Researcher: The target is the prophage antitermination protein Q homolog QuuD, from Escherichia coli.

Target sequence: MRDIQMVLERWGAWAANNHEDVTWSSIAAGFKGLITSKVKSRPQCCDDDAMIICGCMARLKKNNSDLHDLLVDYYVVGMTFMSLAGKHCCSDGYIGKRLQKAEGIIEGMLMALDIRLEMDIVVNNSN

Starting minibinder: PNLSKDEVLFIYMLILVPYRKRGLDKTDRYKEIKSKMRKILKQPEVSKETRKIVKRFVDEILN

This is the structural model for those sequences.
Amino acid sequence: MRDIQMVLERWGAWAANNHEDVTWSSIAAGFKGLITSKVKSRPQCCDDDAMIICGCMARLKKNNSDLHDLLVDYYVVGMTFMSLAGKHCCSDGYIGKRLQKAEGIIEGMLMALDIRLEMDIVVNNSN
Amino acid sequence: PNLSKDEVLFIYMLILVPYRKRGLDKTDRYKEIKSKMRKILKQPEVSKETRKIVKRFVDEILN
């Protein structure tokens, strides 16, 4: 089983530090000052893995921009559940459910692509 | 769950767009994705419109 949260955390750190390479994202359009230092300091995925996740994110944006924006706000910008709940005028629980849905869609895309991530090797080694 | 072959091809294309700009177009990962795209293009489930778009991408963008 892939740890999709770890994958998106490492991708988010990569995206936060490589915003010029995420041309499909509104981050390049003006969110540089909003990206938290804690996200930028997290371990990053390699460039090859990042390209795969960026492709999945770009497709998600075309199919469901609300879920795309939620993933960006959480994993790249670093917004808390509380901040997101306030932004969307909803409960923390609802944010959690929407986030899990978005994560599941990306995980499903990765399964269908049938590409082994470098992150998969690092994360799946328990010892 | 299951994605259509058309969707998989679109995602592969989106993955490969930045590869040229970053100079990653000679990596094993890039070659693997190109090979997977070509194999899927042969499958009957792929729509004629998607086949045309992806073939143009492979011929014009990845060369």

Modeller: All structures and outcomes here are computed predictions, not experimental measurements.

Researcher: What does Arg29→Glu do in the binder's second helix?

Modeller: The predicted effect is strongly negative. Arg29 forms a salt bridge with target Asp49 and hydrogen bonds to the backbone of target Asp48 and Arg116. With glutamate, the binder cannot be placed reliably. Charge repulsion may contribute, at least in this sequence. The starting design remains our reference, the best so far.

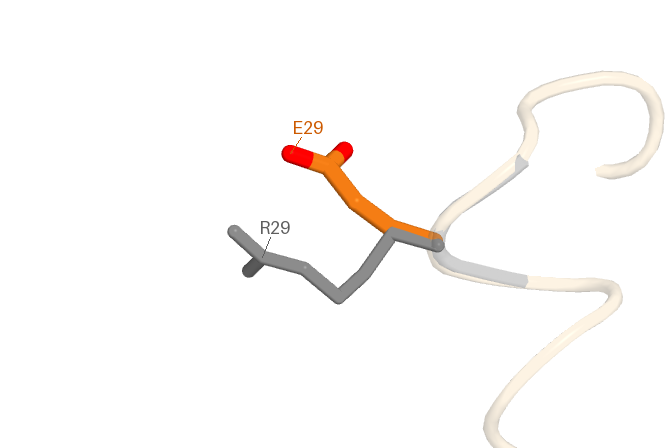
Arg29→Glu, with the old binder overlaid on the new pose: the old side chain is gray, the new one orange, and target residues, blue in close-ups, are too distant to appear. These views use one predicted model apiece and draw its polar contacts as dashes; the text follows the consensus of the predictions, so the two can differ.

Researcher: And Ile11→Tyr, in the first helix?

Modeller: Also strongly negative. Ile11 nestles among target Cys56, Arg59, Met109 and Leu113. The variant has no dependable pose, which suggests that a bulky ring with a polar tip fits this largely hydrophobic site poorly.

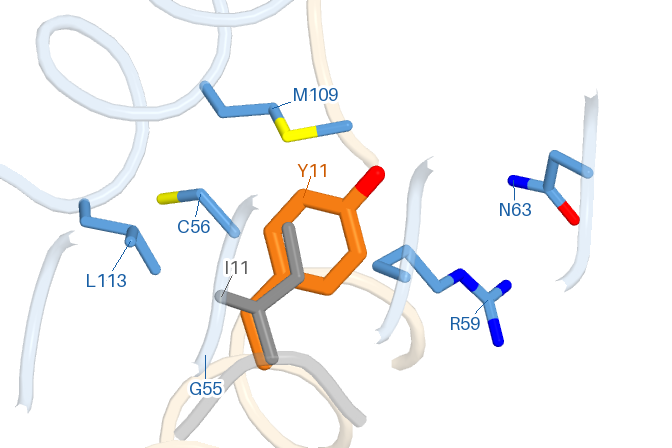
Ile11→Tyr beside target Cys56, Arg59, Met109 and Leu113.

Researcher: What about Val8→Leu/Tyr19→Phe/Arg22→Lys/Arg29→Glu?

Modeller: This trial has a large negative predicted effect. In the reference, Tyr19 hydrogen bonds to target Asp48, Arg22 pairs with target Asp21 and Asp47, and Val8 only grazes the surface. No trustworthy complex emerges for the variant. Arg29→Glu did that alone, so the other substitutions cannot be judged.

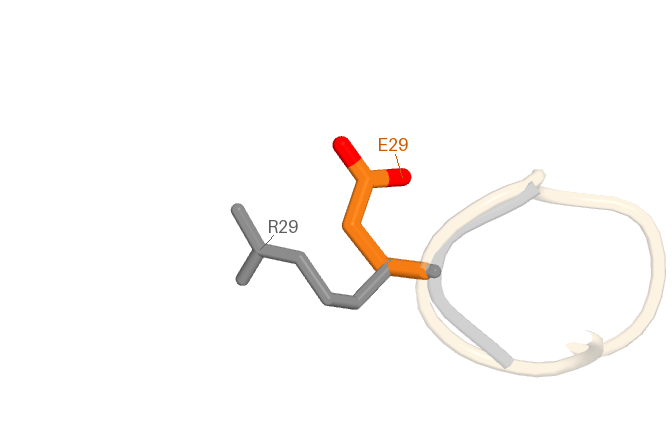
Arg29→Glu, with the old binder overlaid on the new pose and no target residue in range.

Researcher: How does Glu7→Asp/Ile15→Met fare?

Modeller: The prediction is strongly negative. Glu7 forms a salt bridge with target Arg59, while Ile15 rests against target Met51, Ile52 and Leu113. Aspartate shortens the reach and methionine adds flexibility, but the new pose is too uncertain to show whether either matters.

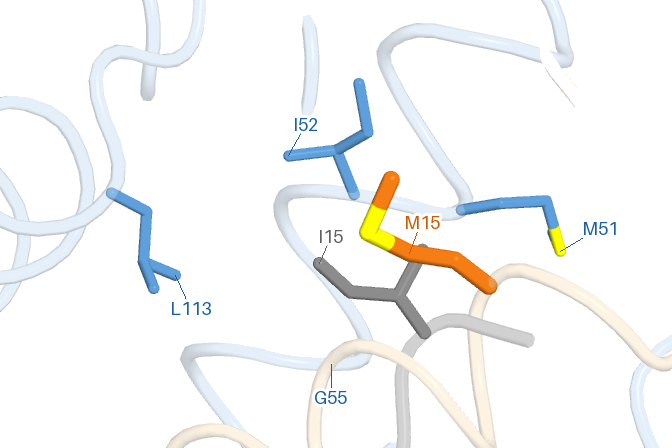
Ile15→Met with target Met51, Ile52, Gly55 and Leu113.

Researcher: What happens with Pro18→Glu, in the first helix?

Modeller: The predicted effect is strongly positive, and this becomes the reference. Pro18 touches target Met51; Glu18 keeps that contact and reaches target Cys54. It forms no salt bridge, so the gain may come from removing proline, which interrupts a helix's backbone hydrogen bonding.

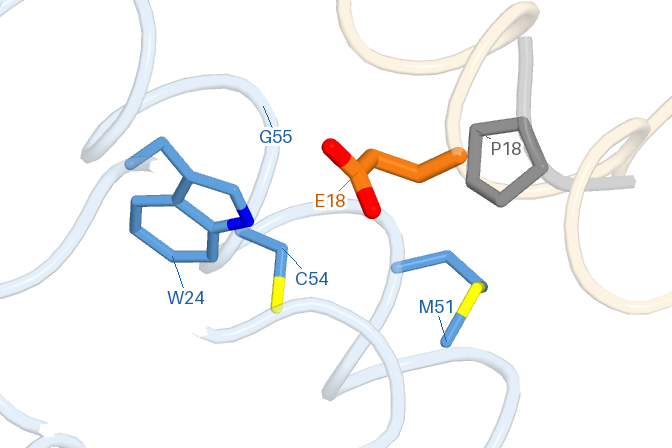
Pro18→Glu near target Trp24, Met51 and Cys54.

Researcher: From there, Tyr12→Trp/Glu18→Met?

Modeller: That comes out negative. Trp12 lies against target Leu113 and Ile115 but lacks tyrosine's hydrogen bond to the Leu113 backbone. Met18 trades target Met51 for Val22, and binder Lys36 loses its salt bridge to target Asp114. The lost polar contacts may be the cost, though neither substitution is isolated.

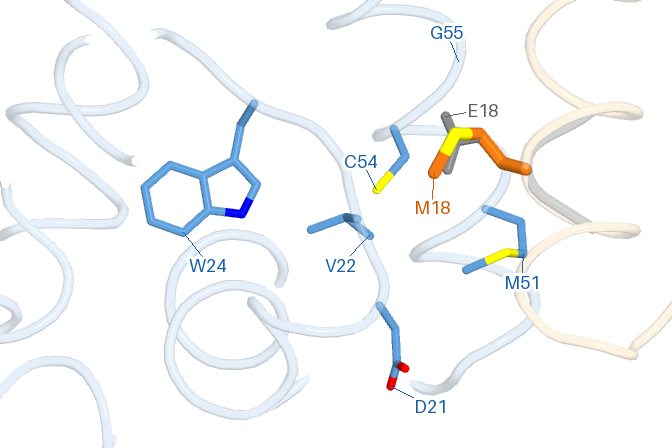
Glu18→Met among target Val22, Trp24, Met51 and Cys54.

Researcher: And Phe10→Glu/Thr27→Ser?

Modeller: A slightly positive predicted effect makes this the reference. Phe10 leans on target Arg59, whereas Glu10 forms a salt bridge with it. In the binder's loop, Ser27 hydrogen bonds to target Asp48, which threonine only brushed. Either polar match could explain the small gain.

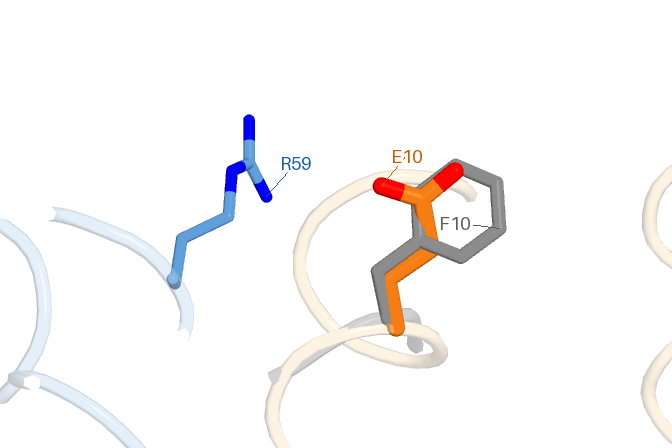
Phe10→Glu beside target Arg59.

Researcher: What does Glu18→Ala/Arg29→Glu/Lys34→Met/Lys55→Tyr give?

Modeller: The predicted effect is about neutral, so the reference stays. Ala18 still touches target Met51, consistent with position 18 mainly needing a helix-friendly residue. Glu29 rests against target Asp48 without arginine's polar bonds, and binder positions 34 and 55 make no lasting target contact. Arg29 is thus dispensable in this combination; the contacts don't explain why.

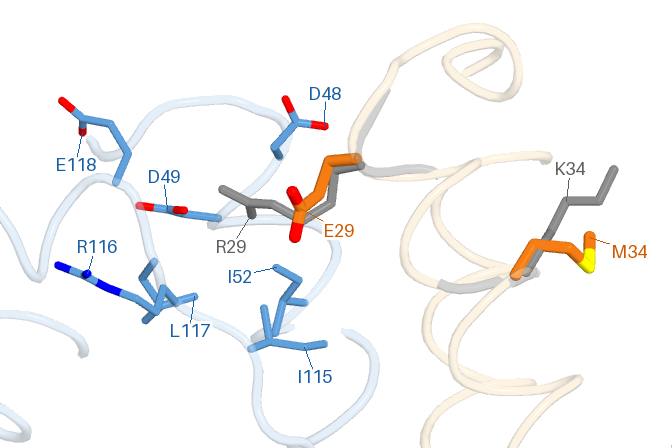
Arg29→Glu/Lys34→Met with target Asp48, Asp49, Ile52, Ile115 and Arg116.

Researcher: How about Val8→Leu/Leu14→Gly/Glu18→Ser/Arg29→Glu?

Modeller: Here the predicted effect is strongly negative. Leu14 covers target Gly55, Ala58 and Arg59 in the reference, and the variant finds no convincing placement. Glycine removes that side chain and tends to loosen helices, a plausible cause that cannot be separated from the accompanying substitutions.

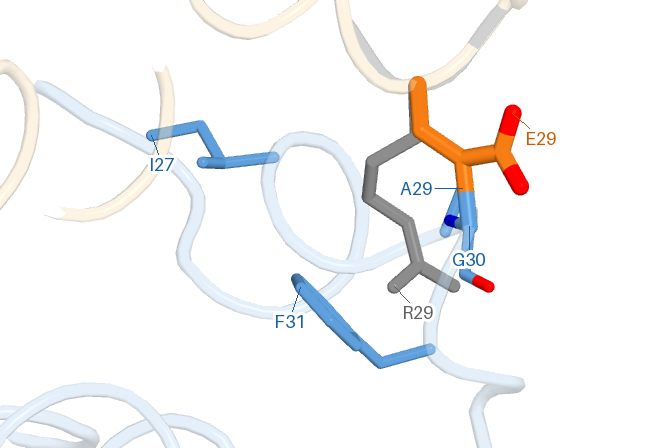
Arg29→Glu, with the old binder overlaid on the new pose, near target Ile27, Ala29, Gly30 and Phe31.

Researcher: And Ile15→Leu/Tyr19→Phe/Arg29→Glu/Val46→Pro?

Modeller: It is strongly negative in the prediction. The binder adopts a different pose, with positions 15, 19 and 29 leaving the target patch around Asp48, Met51 and Ile52. Binder loop position 46 has no stable target contact before or after. Altered branching at 15 or a constrained loop might contribute.

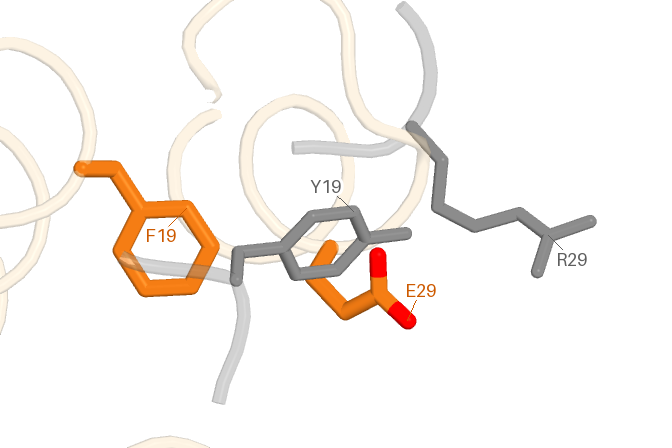
Arg29→Glu/Tyr19→Phe, with the old binder overlaid on the new pose and no target residue near enough to draw.

Researcher: What follows from Leu3→Pro/Glu10→Gly/Ser27→Lys/Lys36→Val?

Modeller: A negative predicted effect. Pro3 keeps target Ala112 but loses Met109, while Gly10 and Val36 give up salt bridges to target Arg59 and Asp114, respectively. Binder Glu7 also loses its salt bridge. Lys27 pairs with target Asp48, apparently too little compensation.

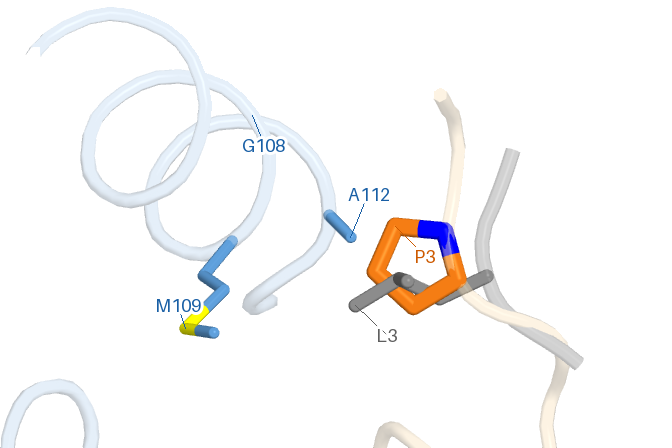
Leu3→Pro beside target Gly108, Met109 and Ala112.

Researcher: What does Tyr19→Phe do alone?

Modeller: Its predicted effect is essentially neutral, leaving the reference unchanged. Phe19 loses the hydrogen bond to target Asp48, but the ring stays against target Asp48 and Met51 and adds Ile52. The hydroxyl therefore seems optional.

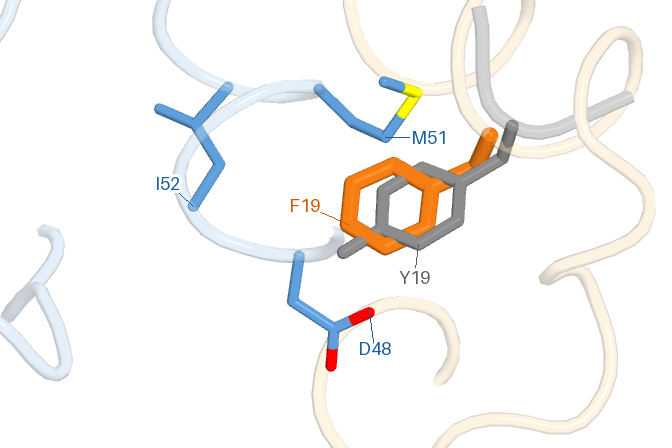
Tyr19→Phe with target Asp48, Met51 and Ile52.

Researcher: And Tyr19→Phe/Arg22→Lys/Arg29→Glu/Thr50→Asp?

Modeller: Together they have a negative predicted effect. Lys22 keeps the salt bridge to target Asp21 but loses arginine's contact with target Trp14. Glu29 touches target Asp48 and Ile52 without polar bonds, and Asp50, in the binder's third helix, stays off the interface. Since Phe19 alone is neutral, the cost probably involves the others.

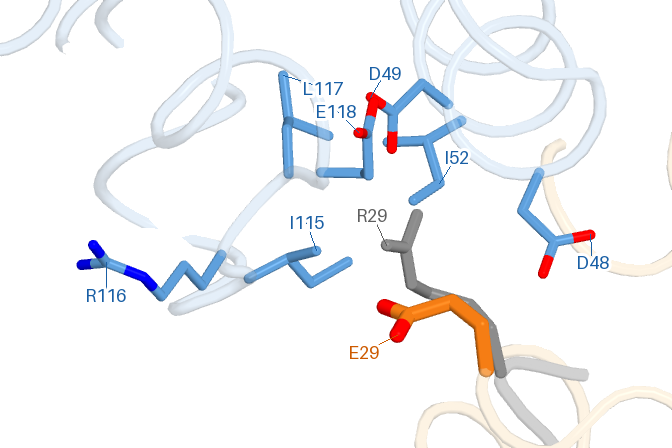
Arg29→Glu near target Asp48, Asp49, Ile52 and Arg116.

Researcher: What about Pro1→Ser/Tyr19→Phe/Asp25→Ile/Arg29→Met?

Modeller: The predicted effect is positive, giving a new reference. Met29 gives up arginine's polar bonds but, like Phe19, lies against target Asp48 and Ile52. It may suit this spot by covering hydrophobic surface without bringing negative charge. Binder Arg22 gains bonds to target Asn18 and Asp47, though it also does so with Phe19 alone. Ser1 and Ile25 make no persistent target contact, yet no single substitution can take the credit.

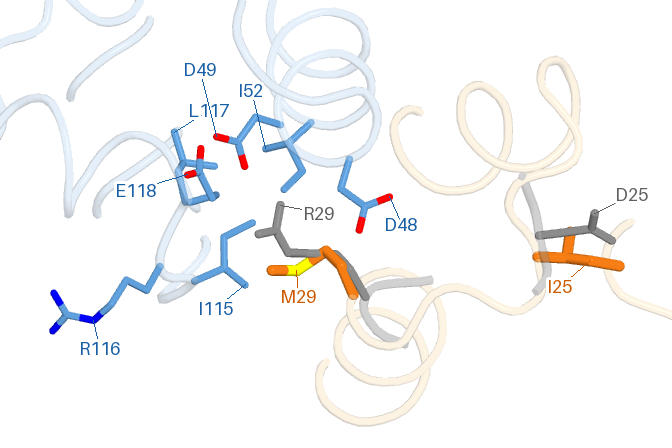
Arg29→Met/Asp25→Ile with target Asp48, Asp49, Ile52 and Ile115.

Researcher: Which design is best overall?

Modeller: That one, with a strongly positive predicted effect relative to the start. It carries Pro1→Ser/Phe10→Glu/Pro18→Glu/Tyr19→Phe/Asp25→Ile/Thr27→Ser/Arg29→Met.

Final sequence: SNLSKDEVLEIYMLILVEFRKRGLIKSDMYKEIKSKMRKILKQPEVSKETRKIVKRFVDEILN

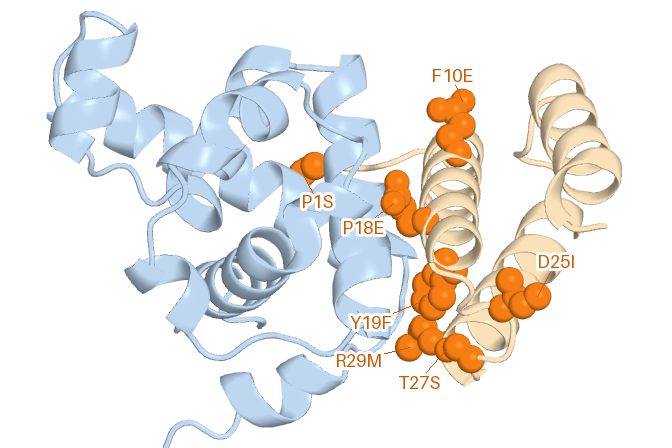
The final complex, with the target pale blue, the binder pale orange and side chains that differ from the start as orange spheres.

Researcher: So what does this target want from a binder?

Modeller: The predictions favor a first helix without proline at 18, presenting aliphatic Ile11, Leu14 and Ile15 and an aromatic ring at 19 to the target surface around Met51, Ile52, Gly55, Met109 and Leu113. Binder Leu3 and Met29 extend that hydrophobic cover.

Around it, they favor matched polar groups: acids at 7 and 10 for target Arg59, arginine at 22 for target Asp21 and Asp47, lysine at 36 for target Asp114, and hydroxyls at 12 and 27 for the target's Leu113 backbone and Asp48. Most of these preferences are inferred from combined substitutions.

They disfavor tyrosine at 11 and, less certainly, glycine at 10 or 14 and replacements for Ile15. Glutamate at 29, beside the target's acidic patch, is tolerated in one combination but is never part of a predicted improvement.